# Shaping a minibinder against FliT

The target is the flagellar protein FliT from Nitrospira, or possibly one domain of it. The site is a mostly helical surface where hydrophobic side chains lie among charged ones, and an 88-residue minibinder rests against it, chiefly through its first helix.

Target sequence: MNSTGANAQEDILRLTQTAAEAAALGQWDAVAQCYDERGALLATMQTPVQKASHLLKLDEQIRDRVRTVHAVLATLLGEAAATRQRLQGLHQRLGGQPSTVVTVSMKA

Starting binder: DDDDDDDEEEEEEEWRLLIKQSKILLAMIIAAQALMKVKKKAADGDVDDETDLIELLIELIIALGGGDPEVEIAIAEMLEELLEEEED

Every structure and binding effect described here is predicted by computation, not measured. Each candidate is compared with the parent sequence, the best design so far, and all substitutions are in the binder.

## Candidate 1

What do A31T, K39V and I58V do together?

Predicted affinity holds about level, so the parent sequence stays. On the first helix, position 39 trades target Leu76 for Leu77, while position 31 still only grazes target His70. On the second, Val58 loses most of isoleucine's packing against target Ala74 and Leu77. These small gains and losses may cancel.

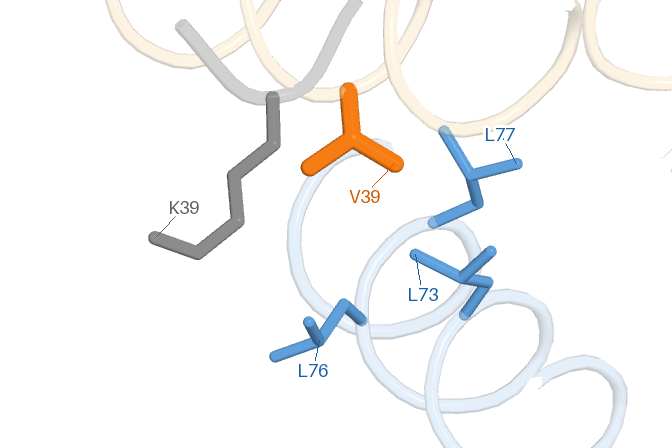
K39V near target Leu73, Leu76 and Leu77, with the old side chain gray, the new one orange and target residues blue. Only one of the repeated predictions is pictured each time, with dashes for its possible hydrogen bonds; a bond that most other predictions lack is treated as absent in the text.

## Candidate 2

How does the binder fare with L18I, L35W and E55S?

Its predicted affinity falls. In the parent sequence, Leu18 sits among target Leu42, Val49, Ala52, Leu55 and Leu56. Binder Leu35 meets target Leu73 and Leu77, and binder Glu55 brushes target Ala81. Tryptophan may be too bulky at 35, but the candidate has no reliable bound model to check.

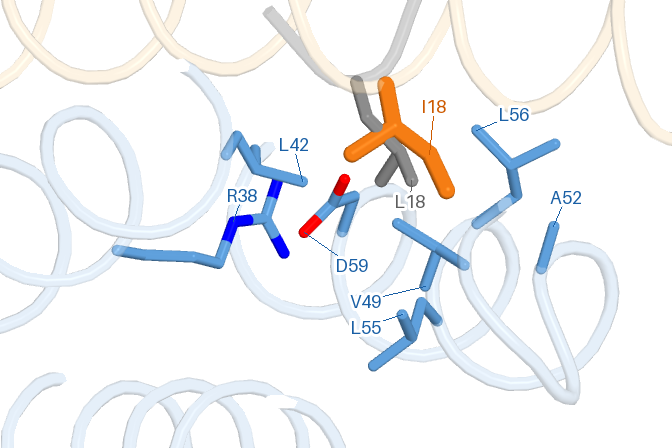
L18I among target Leu42, Val49, Leu55 and Leu56.

## Candidate 3

What follows from W15F, I54A and I61V?

Predicted affinity falls, and the binder's placement becomes uncertain. Its Trp15 originally covers the target loop from Met45 to Val49, while its Ile54 and Ile61 meet target Leu77 and His70, respectively. All three replacements are smaller, so lost hydrophobic packing is a plausible cause.

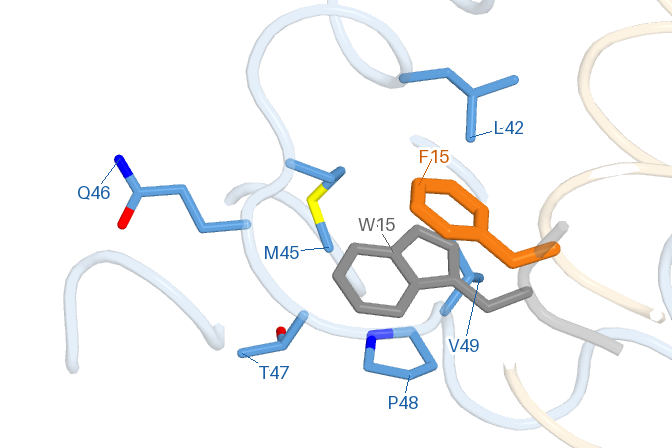
W15F beside target residues Met45 to Val49.

## Candidate 4

Which way do L25F and I29R move the prediction?

Predicted affinity falls. Midway along the first helix, Leu25 lies against target Tyr35, Asp59 and Arg63, and binder Ile29 against target Trp28, Val31 and Ala32. The candidate finds no convincing fit, perhaps because the ring crowds the first patch or arginine brings charge into the nonpolar second.

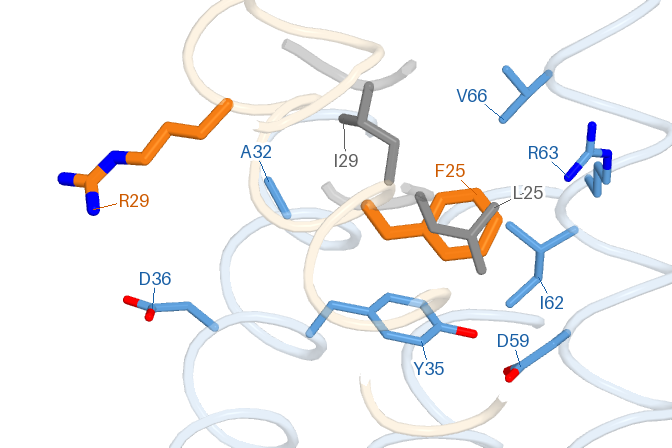
L25F and I29R near target Ala32, Tyr35 and Arg63.

## Candidate 5

What is the effect of I19V with D52K?

There is a fall in predicted affinity, with no dependable complex. Binder Ile19 rests on target Leu42, whereas binder Asp52 has no lasting target partner. Shortening the former could weaken packing, and reversing the latter's charge could act indirectly.

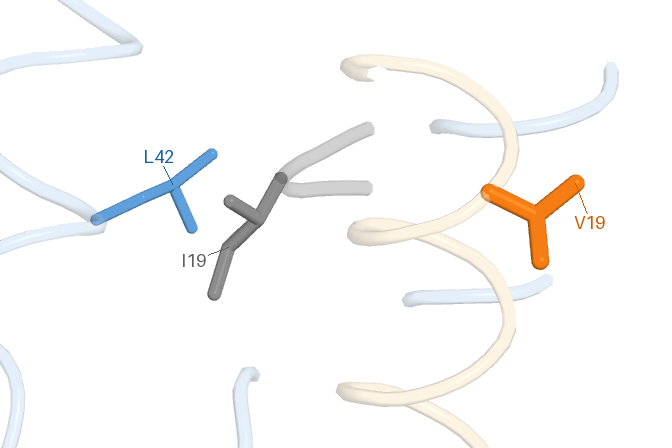
I19V beside target Leu42, with the candidate overlaid on the parent sequence's pose.

## Candidate 6

What happens with Q21N, K39H and E55V?

Predicted affinity rises, and all three enter the parent sequence. Binder Gln21 only skims the surface, but the shorter Asn21 hydrogen-bonds to target Asp59, suggesting a better-placed amide. Binder His39 reaches target Leu77 as well as Leu76, while position 55 loses its faint contact with target Ala81. The binder also shifts, shedding some packing on target Arg67, His70 and Ala74, so no single substitution can take the credit.

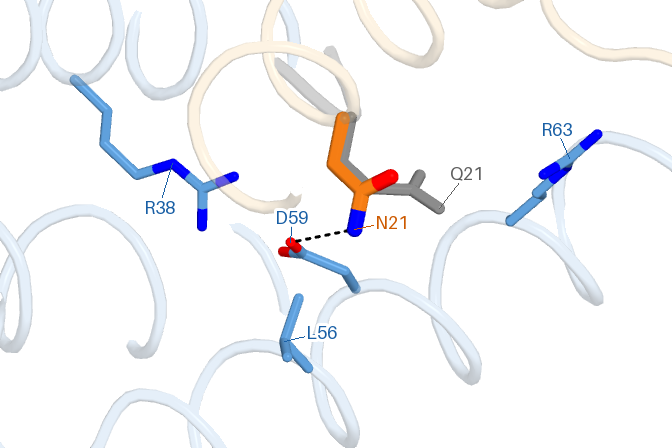
Q21N near target Arg38, Asp59 and Arg63.

## Candidate 7

Where do L17F, D52E and G65Y lead?

They lead to a fall in predicted affinity. Of the original residues, only binder Leu17 has a steady partner, target Leu56. A ring might fit poorly there, or tyrosine might strain the binder's loop at 65, but the candidate cannot be placed well enough to tell.

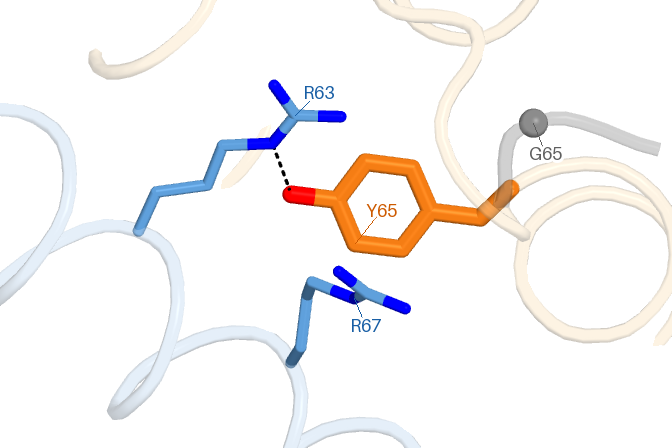
G65Y near target Arg63 and Arg67.

## Candidate 8

How do L25I and G65A compare with the parent sequence?

Predicted affinity is about unchanged, and neither is kept. Binder Ile25 retains target Tyr35 and Asp59 but loses leucine's reach to Ile62 and Arg63. Binder Ala65 newly brushes target Arg67, and in the shifted complex binder His39 leaves target Leu77. The thinner packing does not explain the level result.

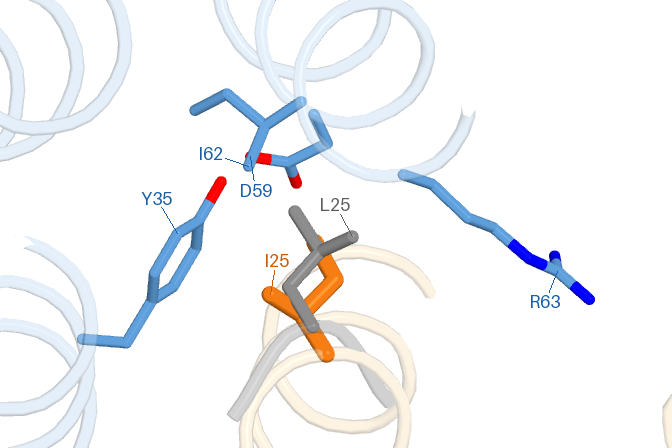
L25I among target Tyr35, Asp59, Ile62 and Arg63.

## Candidate 9

What does L18I do when paired with G66A?

The pair leaves predicted affinity essentially steady, and the parent sequence stands. Binder Ile18 keeps leucine's hydrophobic partners and the backbone hydrogen bond to target Arg38, while loop position 66 remains unengaged. Isoleucine thus seems tolerated, pointing to L35W or E55S as the trouble in candidate 2.

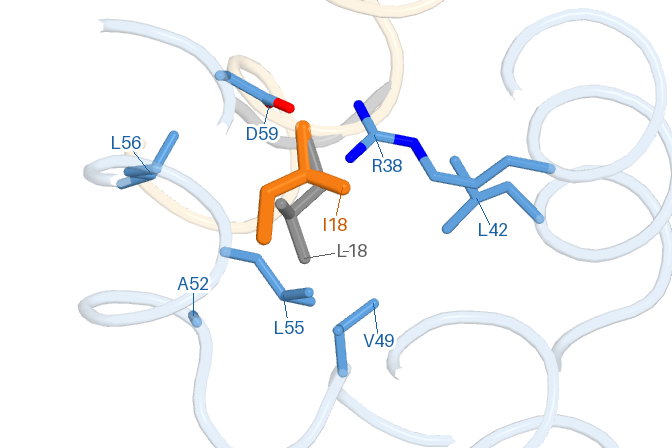
L18I with target Arg38, Leu42, Ala52 and Leu56.

## Candidate 10

What comes of L18Q and D52E?

Predicted affinity falls sharply, and no trustworthy bound structure emerges. Binder Leu18 fills the pocket around target Leu42, Val49 and Leu55, where a polar amide would probably give up water without finding replacement hydrogen bonds. D52E may contribute too: although that position has no steady target contact, it also changes in candidates 5 and 7.

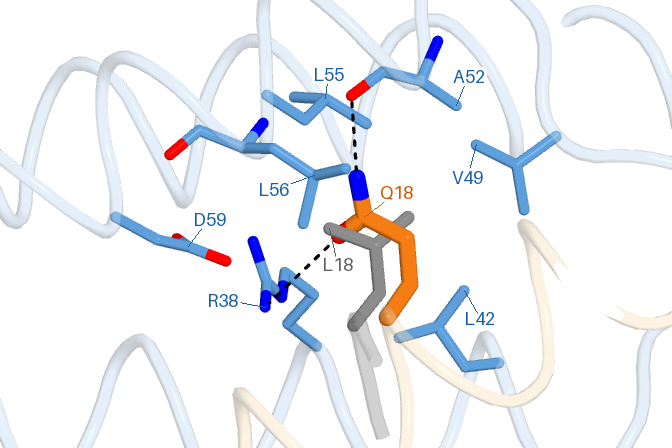
L18Q among target Leu42, Val49 and Leu55.

## Candidate 11

How does the prediction respond to L17Y and S22W?

Predicted affinity falls. Binder Leu17 leans on target Leu56, and binder Ser22 hydrogen-bonds to target Arg38. Tryptophan removes that small hydroxyl and adds considerable bulk, a possible cause, though the new arrangement is unresolved and tyrosine could share the blame.

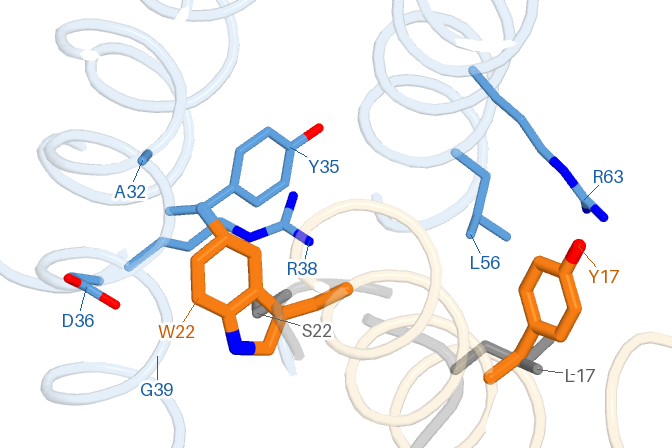
S22W and L17Y near target Tyr35, Arg38 and Leu56.

## Candidate 12

What results from N21R, I29L and P69Y?

A large fall in predicted affinity results, leaving the binder without a clear position. Its Asn21 normally bonds to target Asp59, its Ile29 meets target Trp28, Val31 and Ala32, and its third-helix Pro69 grazes target Arg63. Arginine may be too long despite its complementary charge, but altered shape at either other position could also matter.

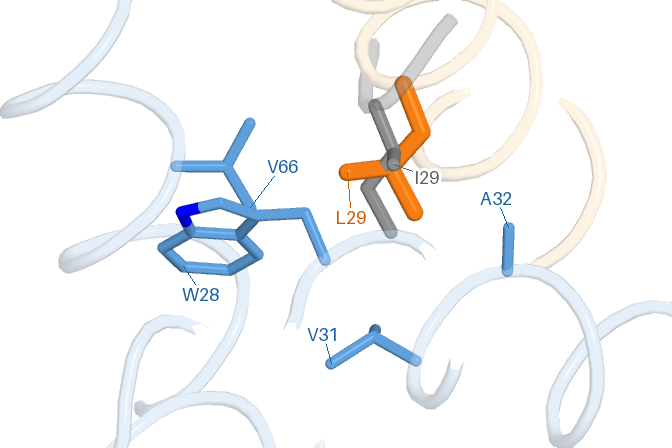
I29L beside target Trp28, Val31 and Ala32.

## Candidate 13

What do A32I and Q33M bring?

Predicted affinity rises sharply, and both are carried forward. Where binder Ala32 hardly reaches the target, Ile32 nestles against target Trp28, Val66, Val69 and His70. Binder Met33 exchanges glutamine's hydrogen bond to target Asp29 for packing on Trp28 and Asp29. Together they appear to bury an underused hydrophobic patch. As the binder shifts, its Ile29 gains target Tyr35 and its Glu59 hydrogen-bonds to target His70.

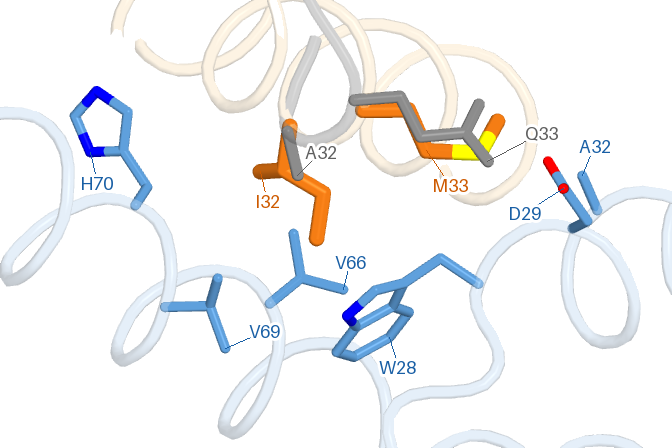
A32I and Q33M with target Trp28, Asp29, Val66 and Val69.

## Candidate 14

How do I32L and I62Q fare?

With these, predicted affinity falls. Binder Leu32 swaps target Val66 for Leu73, and binder Gln62 loses isoleucine's packing on target His70 and backbone hydrogen bond to Arg67. The binder moves, gaining contacts at target Arg86, Leu87 and Leu90 but losing others along its own first helix. The new contacts apparently fail to compensate.

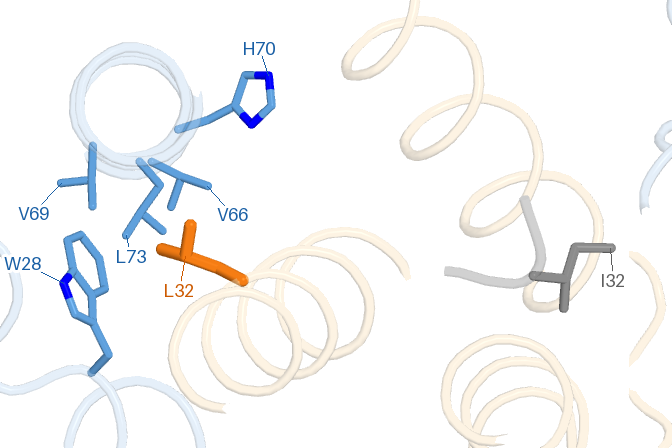
I32L near target Trp28, Val66 and Leu73, with the old binder overlaid on the new pose.

## Candidate 15

What is the outcome of E11D, M36Q and I62F?

Predicted affinity rises, making this the parent sequence. On the second helix, Phe62 lacks the backbone bond to target Arg67 but covers Val66 as well as His70. Binder Asp11 sits more firmly on target Pro48 than glutamate does. These gains may outweigh position 36 loosening from target Trp28 and Leu73, and binder Ile29 leaving target Tyr35.

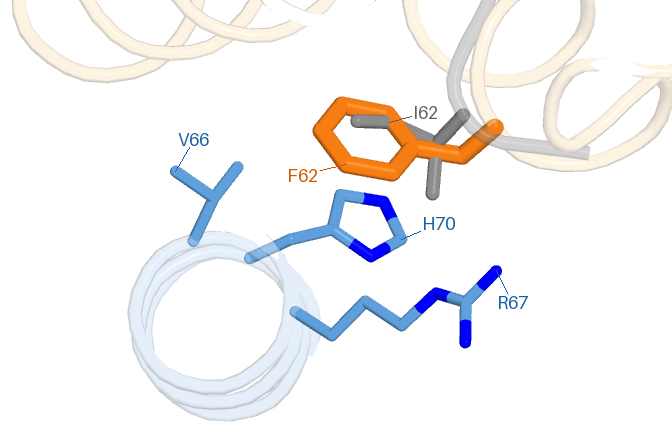
I62F beside target Val66, Arg67 and His70.

## Candidate 16

What changes with D11H and I29A?

Predicted affinity rises, and both substitutions are retained. Position 11 stays on target Pro48, while binder Ala29 keeps target Val31 and Ala32 but releases Trp28. Binder Trp15 gains a hydrogen bond to the backbone of target Leu42, although it and binder Glu14 lose some packing. A smaller residue at 29 may let the helix settle, but the contacts give no clear explanation.

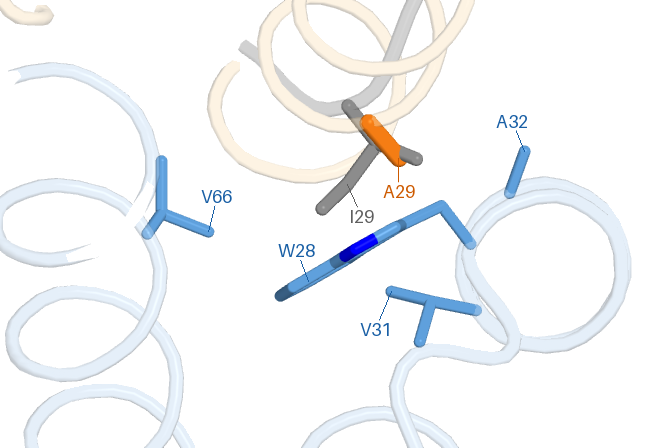
I29A near target Trp28, Val31 and Ala32.

## Candidate 17

Where do L18M and H39M leave the design?

Predicted affinity stays much the same, so neither is adopted. Binder Met18 preserves leucine's contacts and adds packing on target Arg38. Binder Met39 extends from target Leu76 to Leu73 and Leu77. The pocket around position 18 seems to accept several nonpolar shapes, but the extra contacts bring no evident benefit.

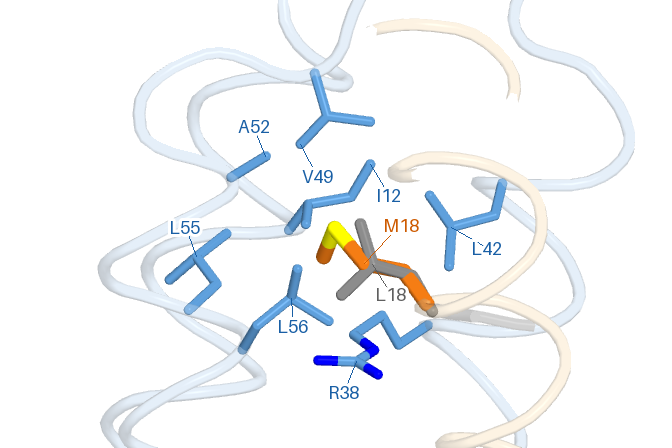
L18M among target Arg38, Leu42, Val49 and Leu55.

## Candidate 18

What happens with I30V, I32T and V55T?

Predicted affinity falls steeply. Binder Thr32 keeps target Trp28 and Val69 but loses Val66 and His70. Binder Thr55 loosens valine's hold on target Leu77, and position 30 still only skims target Ala32. Although binder Leu35 gains some packing, introducing hydroxyls at two hydrophobic contacts probably costs more.

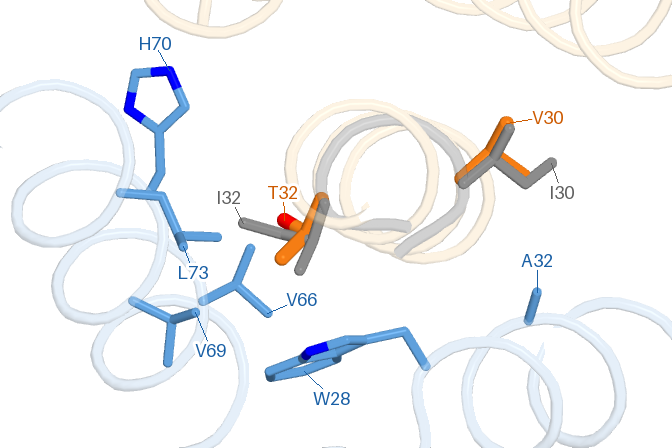
I32T and I30V near target Trp28, Ala32, Val66 and His70.

## What FliT wants from a binder

The best design is candidate 16, whose predicted affinity is far above the starting binder's. It carries E11H, Q21N, I29A, A32I, Q33M, M36Q, K39H, E55V and I62F.

Final binder: DDDDDDDEEEHEEEWRLLIKNSKILLAMAIAIMALQKVHKKAADGDVDDETDLIVLLIELIFALGGGDPEVEIAIAEMLEELLEEEED

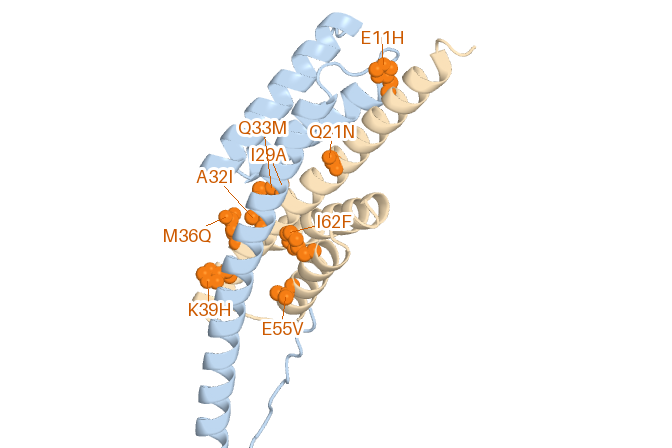
The final complex, with the target pale blue, the binder pale orange and side chains that differ from the start as orange spheres.

The predictions favor a long hydrophobic face on the binder's first helix. Position 18 suits leucine, isoleucine or methionine in the pocket around target Leu42, and position 25 suits leucine or isoleucine against target Tyr35. Binder Ile32 and Met33, which jointly bring the largest predicted rise, cover target Trp28, while alanine suffices at 29. From the second helix, Phe62 covers target Val66 and His70, and binder Val55 meets target Leu77.

The favored polar contacts join binder Asn21, Ser22 and Glu59 to target Asp59, Arg38 and His70, respectively, and binder Trp15 to the backbone of target Leu42.

The predictions disfavor designs with polar side chains at binder positions 18 or 32, arginine at 21 or 29, or aromatic rings at 17, 22, 25 or 35. Because these substitutions all come in combinations, each warning remains an inference.